# Editing a minibinder against an Enterobacter kobei cytochrome

The target is a cytochrome from Enterobacter kobei.

Target sequence: MNFEEMISALTPHREEVSIKGFKFYARPMTVQEFGEFFYAGKSEKDRNDLMILNCIQNEAGEKVFTDIEQISKLYTTVRSQLAHAVTKASILSDESPDETEKN

Starting binder: NRFRRAGRLLAREGRRLVREAVGDPSSPLYREGMAVVDEFLRRVEAPEGPDRVALFDLVRDLVLSLAARGLRPAAVRLYRRAMREIERAAQ

Structure prediction before any mutation:
Amino acid sequence: MNFEEMISALTPHREEVSIKGFKFYARPMTVQEFGEFFYAGKSEKDRNDLMILNCIQNEAGEKVFTDIEQISKLYTTVRSQLAHAVTKASILSDESPDETEKN
Amino acid sequence: NRFRRAGRLLAREGRRLVREAVGDPSSPLYREGMAVVDEFLRRVEAPEGPDRVALFDLVRDLVLSLAARGLRPAAVRLYRRAMREIERAAQ
């Protein structure tokens, strides 16, 4: 196993979501982002928007949204789907195959 | 409101999962976990009541707040249950 294979295996999987034919990719939040968004007293609305701003990417891994005001213009159903993808990537994807979770 | 009813069920489940995960009611973590669930329930009981999207937003906030406090296994189980219950309430 070479270094690049090791780094690839340690890179978290992204959750793909398709909305009206547009593809988005949600990376998991980091530990720092979890604390900053969900522990530090941010308002409920800002928390979801910060997840989307920071974690929603295009296929190449670039952030799709660059300004939180762009998030505030999304329809609530779209915003909810994107936030769901980030949540799924952040707390559900590490429950992949049982054998790989054990030491 | 079927989404308010689903929200109440999820709050009961959330409390059960916090009790299972922490066990000790005198623990700060137990109190913090219960406080997060209590805030969720308060929002579910708002006069307007949630629709499907609003309930999902409330659940997400609850689940991620539990996960941020180190209660990830409870948060995961609750989110999986919530996806089923919200879908059922939407039928």

All structures and binding outcomes here are computed predictions, untested by experiment.

## A68->M/R80->Y

Relative to the parent (the best design so far, initially the starting binder), A68->M/R80->Y makes the predicted interaction much weaker. On binder helix 3, A68 nestles against target F34 and F38, whereas methionine keeps only F34. On helix 4, tyrosine forfeits R80's salt bridge to target E95. Binder A67 and R69 also lose contacts, suggesting crowding, though either edit could be responsible.

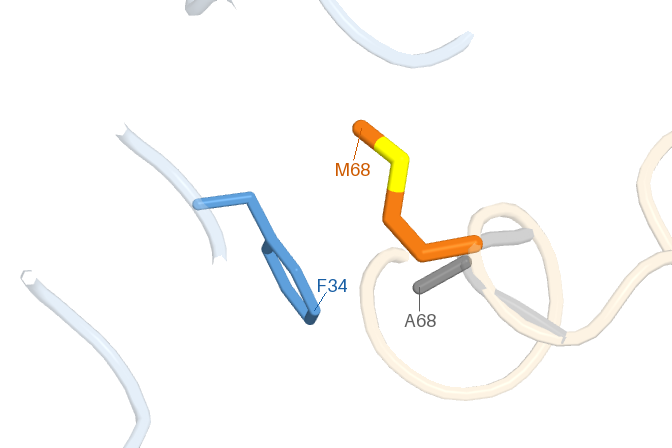
A68->M beside target F34, with the old binder laid onto the new pose, the old side chain gray, the new one orange and the target blue. Only one of the repeated predictions is pictured each time, with dashes for its possible hydrogen bonds; the discussion ignores those that don't recur across predictions.

## R69->D

Applied to the parent, R69->D is predicted to strongly disfavor binding. This helix 3 arginine hydrogen-bonds to the backbone of target F38 and rests against Y39. The candidate cannot be placed reliably, perhaps because aspartate lacks arginine's reach and hydrogen-bond donors.

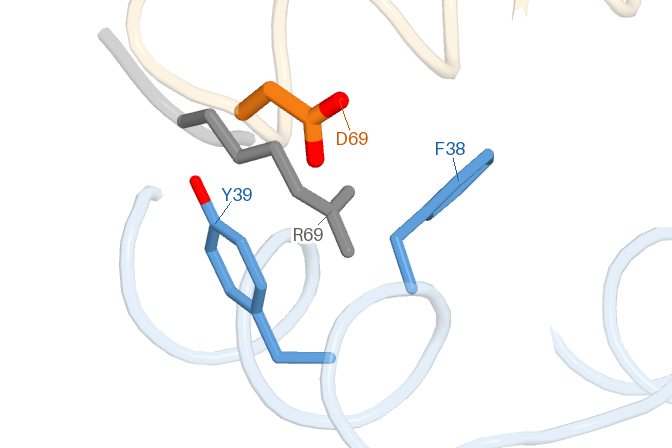
R69->D with target F38 and Y39.

## R72->L/V76->H

The R72->L/V76->H candidate loses predicted affinity. On helix 4, leucine keeps R72's contact with target I91 but drops its salt bridge to D94. Histidine trades V76's packing against target I91 and E95 for a hydrogen bond to the I91 backbone, while still touching L92.

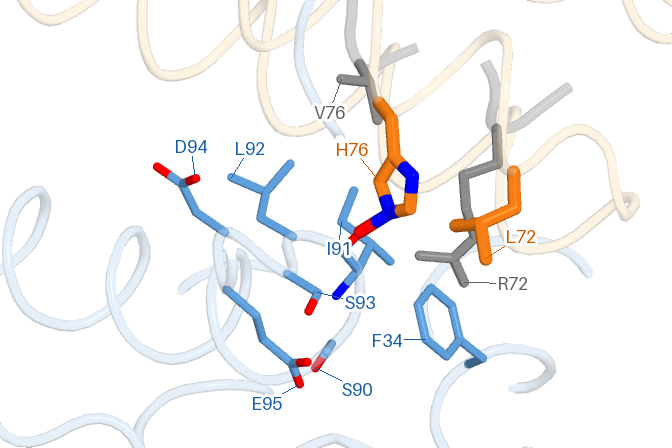
V76->H and R72->L around target I91, L92, D94 and E95.

## R43->K/V76->L

Compared with the parent, R43->K/V76->L greatly weakens the modelled interaction. On helix 2, R43 only grazes target E44, while lysine brings its positive charge near target R47. Leucine at 76 retains target I91 but loses L92 and E95. Repulsion and poorer fit may both contribute.

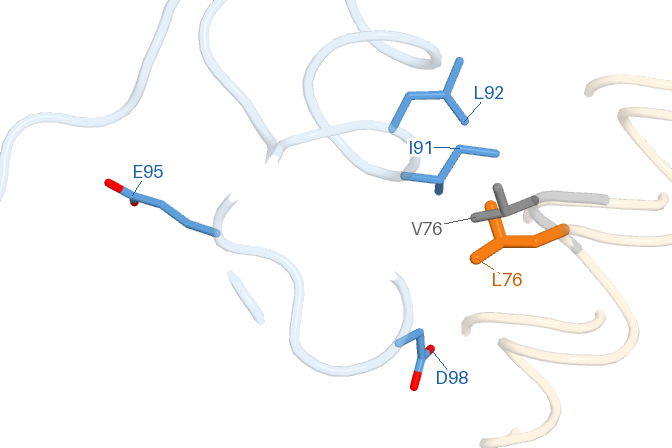
V76->L with target I91, L92 and E95.

## D61->K/R72->L

In the prediction, D61->K/R72->L heavily disfavors binding and leaves the pose uncertain. The parent's D61, on helix 3, pairs with target R47, so lysine would replace attraction with repulsion. Leucine at 72 also cannot pair with target D94. The charge reversal is a plausible cause, but is not isolated.

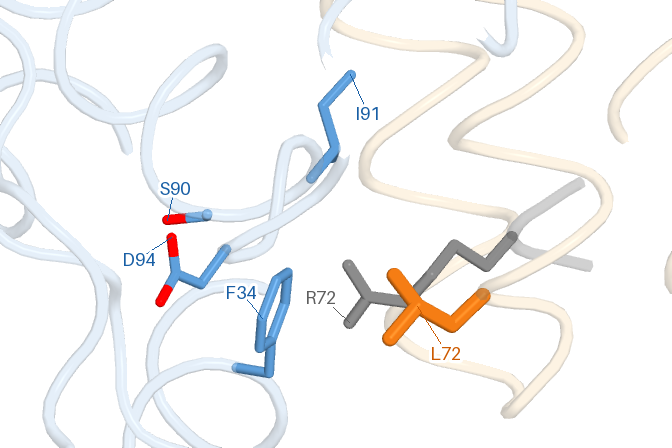
R72->L near target I91 and D94.

## V53->I/R60->Q

V53->I/R60->Q brings a loss of predicted affinity. On helix 3, V53 sits against target T76, whereas isoleucine merely brushes T77. Binder R60 hydrogen-bonds to target N48 and S80 and lies across A83 and T87. Glutamine engages only T87, so reduced coverage may explain the loss.

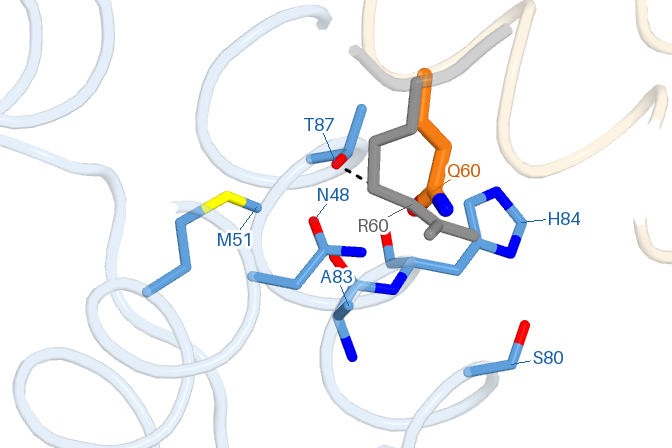
R60->Q with target N48, S80, A83 and T87.

## R43->I

Relative to the parent, R43->I makes the computed interaction weaker. A glancing contact with target E44 disappears. Elsewhere, binder V53 and A67 lose their packing while F56 and D57 gain contacts. The local change does not readily explain the result.

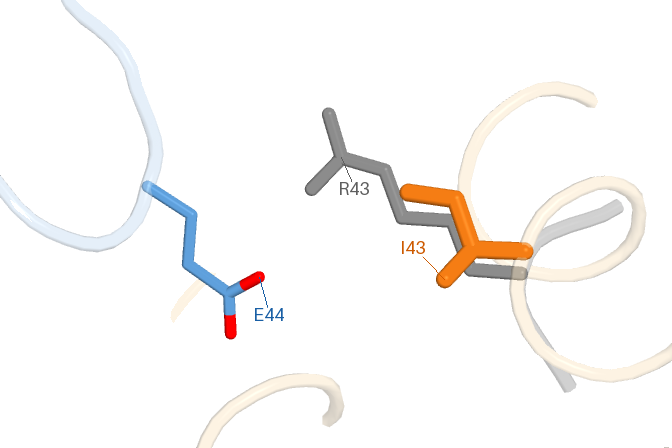
R43->I near target E44.

## Y79->W

Applied to the parent, Y79->W is expected to disfavor binding. This helix 4 tyrosine touches target H84, T87 and L92 and hydrogen-bonds to H84. Tryptophan loses that bond and exchanges L92 for I91. Binder A67 and R69 lose contacts too, suggesting that the larger ring shifts how the binder sits.

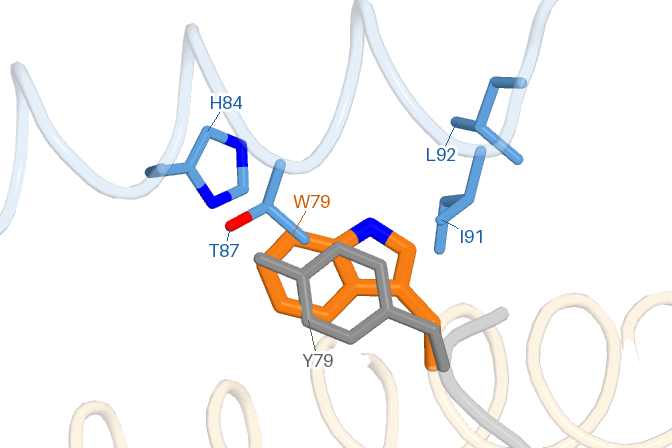
Y79->W with target H84, T87, I91 and L92.

## L64->Y/Y79->F

The L64->Y/Y79->F candidate suffers a large loss of predicted affinity, with no dependable pose. On helix 3, L64 fills a mostly hydrophobic patch formed by target M29, F34, F38, M51, T87 and I91. Tyrosine may be too bulky or polar there. Phenylalanine at 79 also lacks the hydroxyl for bonding to target H84, and this candidate cannot separate the effects.

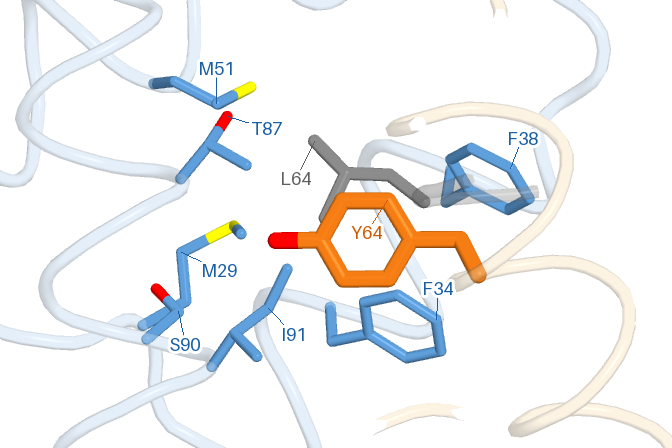
L64->Y among target M29, F34, F38, M51, T87 and I91.

## P47->L/R60->F

Against the parent, P47->L/R60->F makes the predicted interaction much stronger, and both edits carry forward. Binder position 47 lies in a loop, without lasting target contact before or after. Phenylalanine gives up R60's hydrogen bonds but covers target H84 as well as A83 and T87, while binder D57 picks up a bond to target S80. A flat ring probably suits this helical surface better than a flexible, charged chain, although the loop edit may contribute.

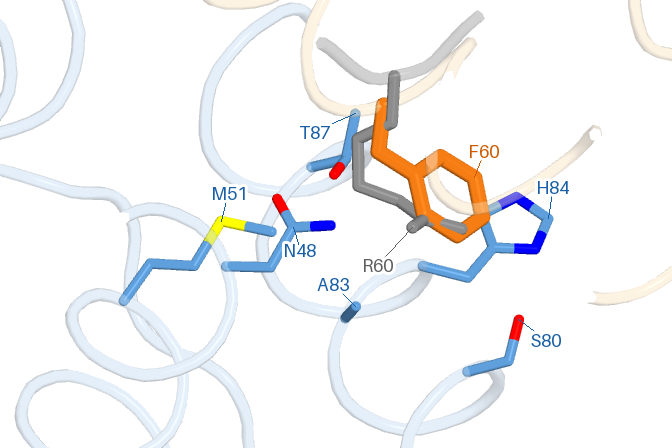
R60->F with target S80, A83, H84 and T87.

## R69->K/R80->F

On the new parent, R69->K/R80->F sharply disfavors modelled binding. Lysine stays positive yet loses R69's hold on target F38 and Y39, including the backbone hydrogen bonds. Phenylalanine at 80 firms up a faint contact with target L92, but binder D57 loses its hydrogen bonds. Together with R69->D, this suggests that arginine's particular bonding geometry matters at 69.

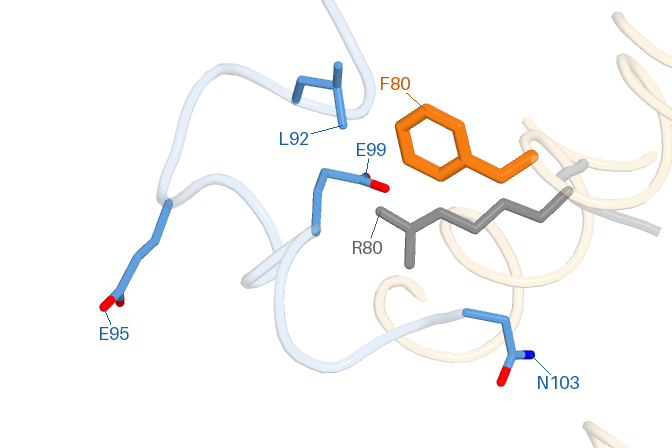
R80->F with target L92 and E95.

## F60->Y

F60->Y leaves predicted affinity about level, and the parent stays. Both rings lie against target A83, H84 and T87, so the added hydroxyl appears tolerated without offering a benefit.

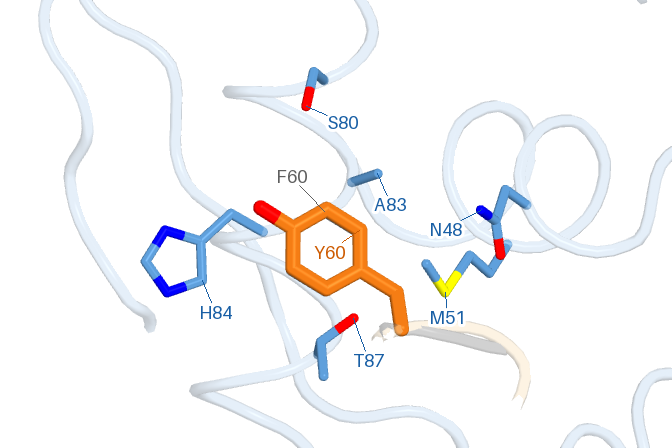
F60->Y with target A83, H84 and T87.

## F56->E

Relative to the parent, F56->E strengthens the computed interaction and is carried forward. On helix 3, phenylalanine only skims target S80, whereas glutamate hydrogen-bonds to it. Binder D57 trades its bond to S80 for one to target N48, and binder V53 settles against S80. A hydrogen-bond acceptor seems a better partner for this serine than a nonpolar ring.

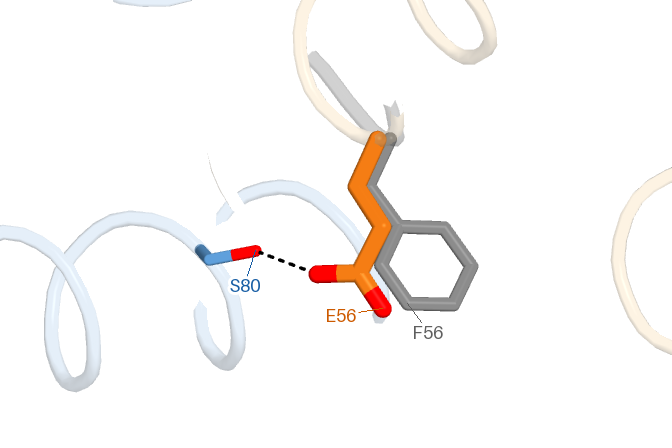
F56->E beside target S80.

## E32->D/Y79->F

Applied to the updated parent, E32->D/Y79->F is predicted to be roughly binding-neutral and is not kept. On helix 2, aspartate loses E32's marginal contact with target Y39. Phenylalanine at 79 loses the hydrogen bond to target H84 but extends its packing from H84 and I91 to T87, K88 and L92, which may compensate. This points to L64->Y as the likelier cause of the earlier loss, although the parent differs.

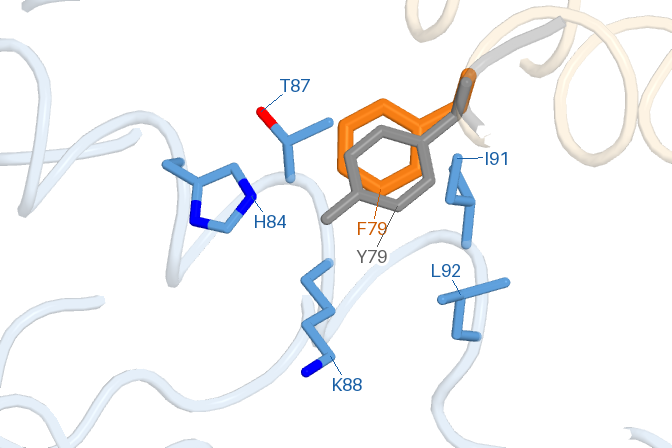
Y79->F with target H84, T87, K88, I91 and L92.

## R72->L

The R72->L candidate about matches the parent in predicted affinity and does not replace it. Here binder R72 hydrogen-bonds to target S93 and the I91 backbone, and leucine substitutes nonpolar contact with I91. This tolerance casts suspicion on its earlier partners, V76->H and D61->K, though R72 then had a salt bridge to lose.

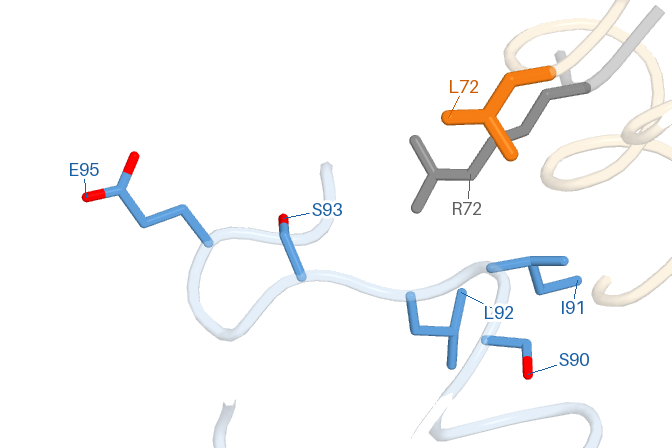
R72->L with target I91, L92 and S93.

## A68->K

Compared with the parent, A68->K makes the predicted interaction much weaker. Alanine fits closely against target F34 and F38, while lysine only grazes them and G35. Farther along helix 3, V53 and E56 lose their contacts with target S80. A long, charged side chain probably cannot fit this tight aromatic spot without unseating the helix.

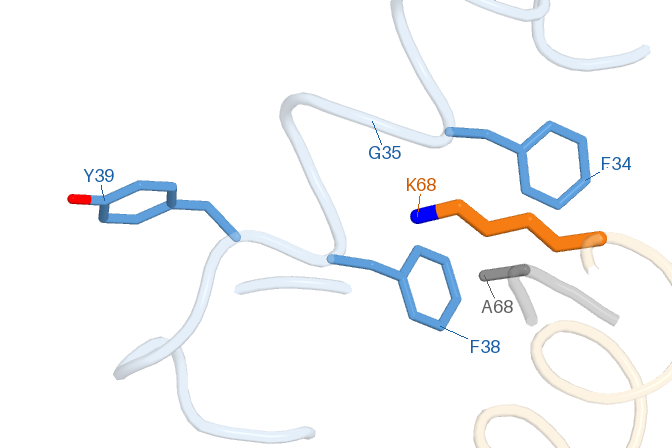
A68->K with target F34, G35 and F38.

## The final design

The best design overall carries P47->L/F56->E/R60->F. It is predicted to bind much better than the starting binder, with a confidently modelled interface.

Final sequence: NRFRRAGRLLAREGRRLVREAVGDPSSPLYREGMAVVDEFLRRVEALEGPDRVALEDLVFDLVLSLAARGLRPAAVRLYRRAMREIERAAQ

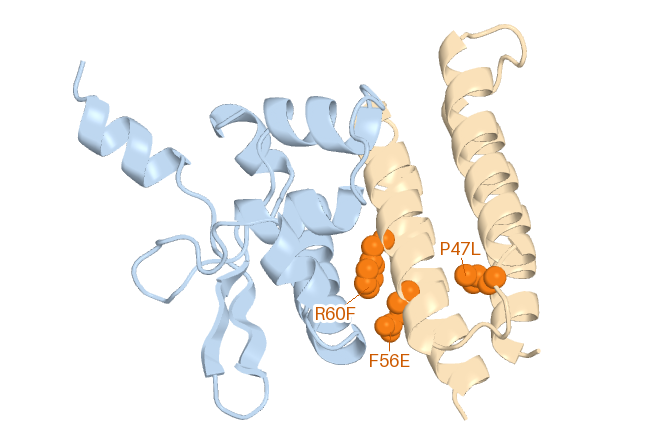
The final complex, with the target pale blue, the binder pale orange and the side chains that differ from the start as orange spheres.

## What this target wants from a binder

The predictions favor an interface carried by binder helix 3. Position 60 suits phenylalanine or tyrosine over target A83, H84 and T87, and position 56 suits glutamate facing target S80. The best design keeps leucine at 64 and a small alanine at 68 against target F34 and F38, aspartate at 61 opposite target R47, and arginine at 69 reaching the F38 backbone.

On helix 4, the predictions favor keeping valine at 76 against target I91 and L92. They accept tyrosine or phenylalanine at 79 and, in the final design, arginine or leucine at 72.

They argue against long side chains at 68, aspartate at 69, tryptophan at 79 and isoleucine at 43. On the less direct evidence of paired edits, they also discourage tyrosine at 64, glutamine at 60 and lysine at 61 or 69.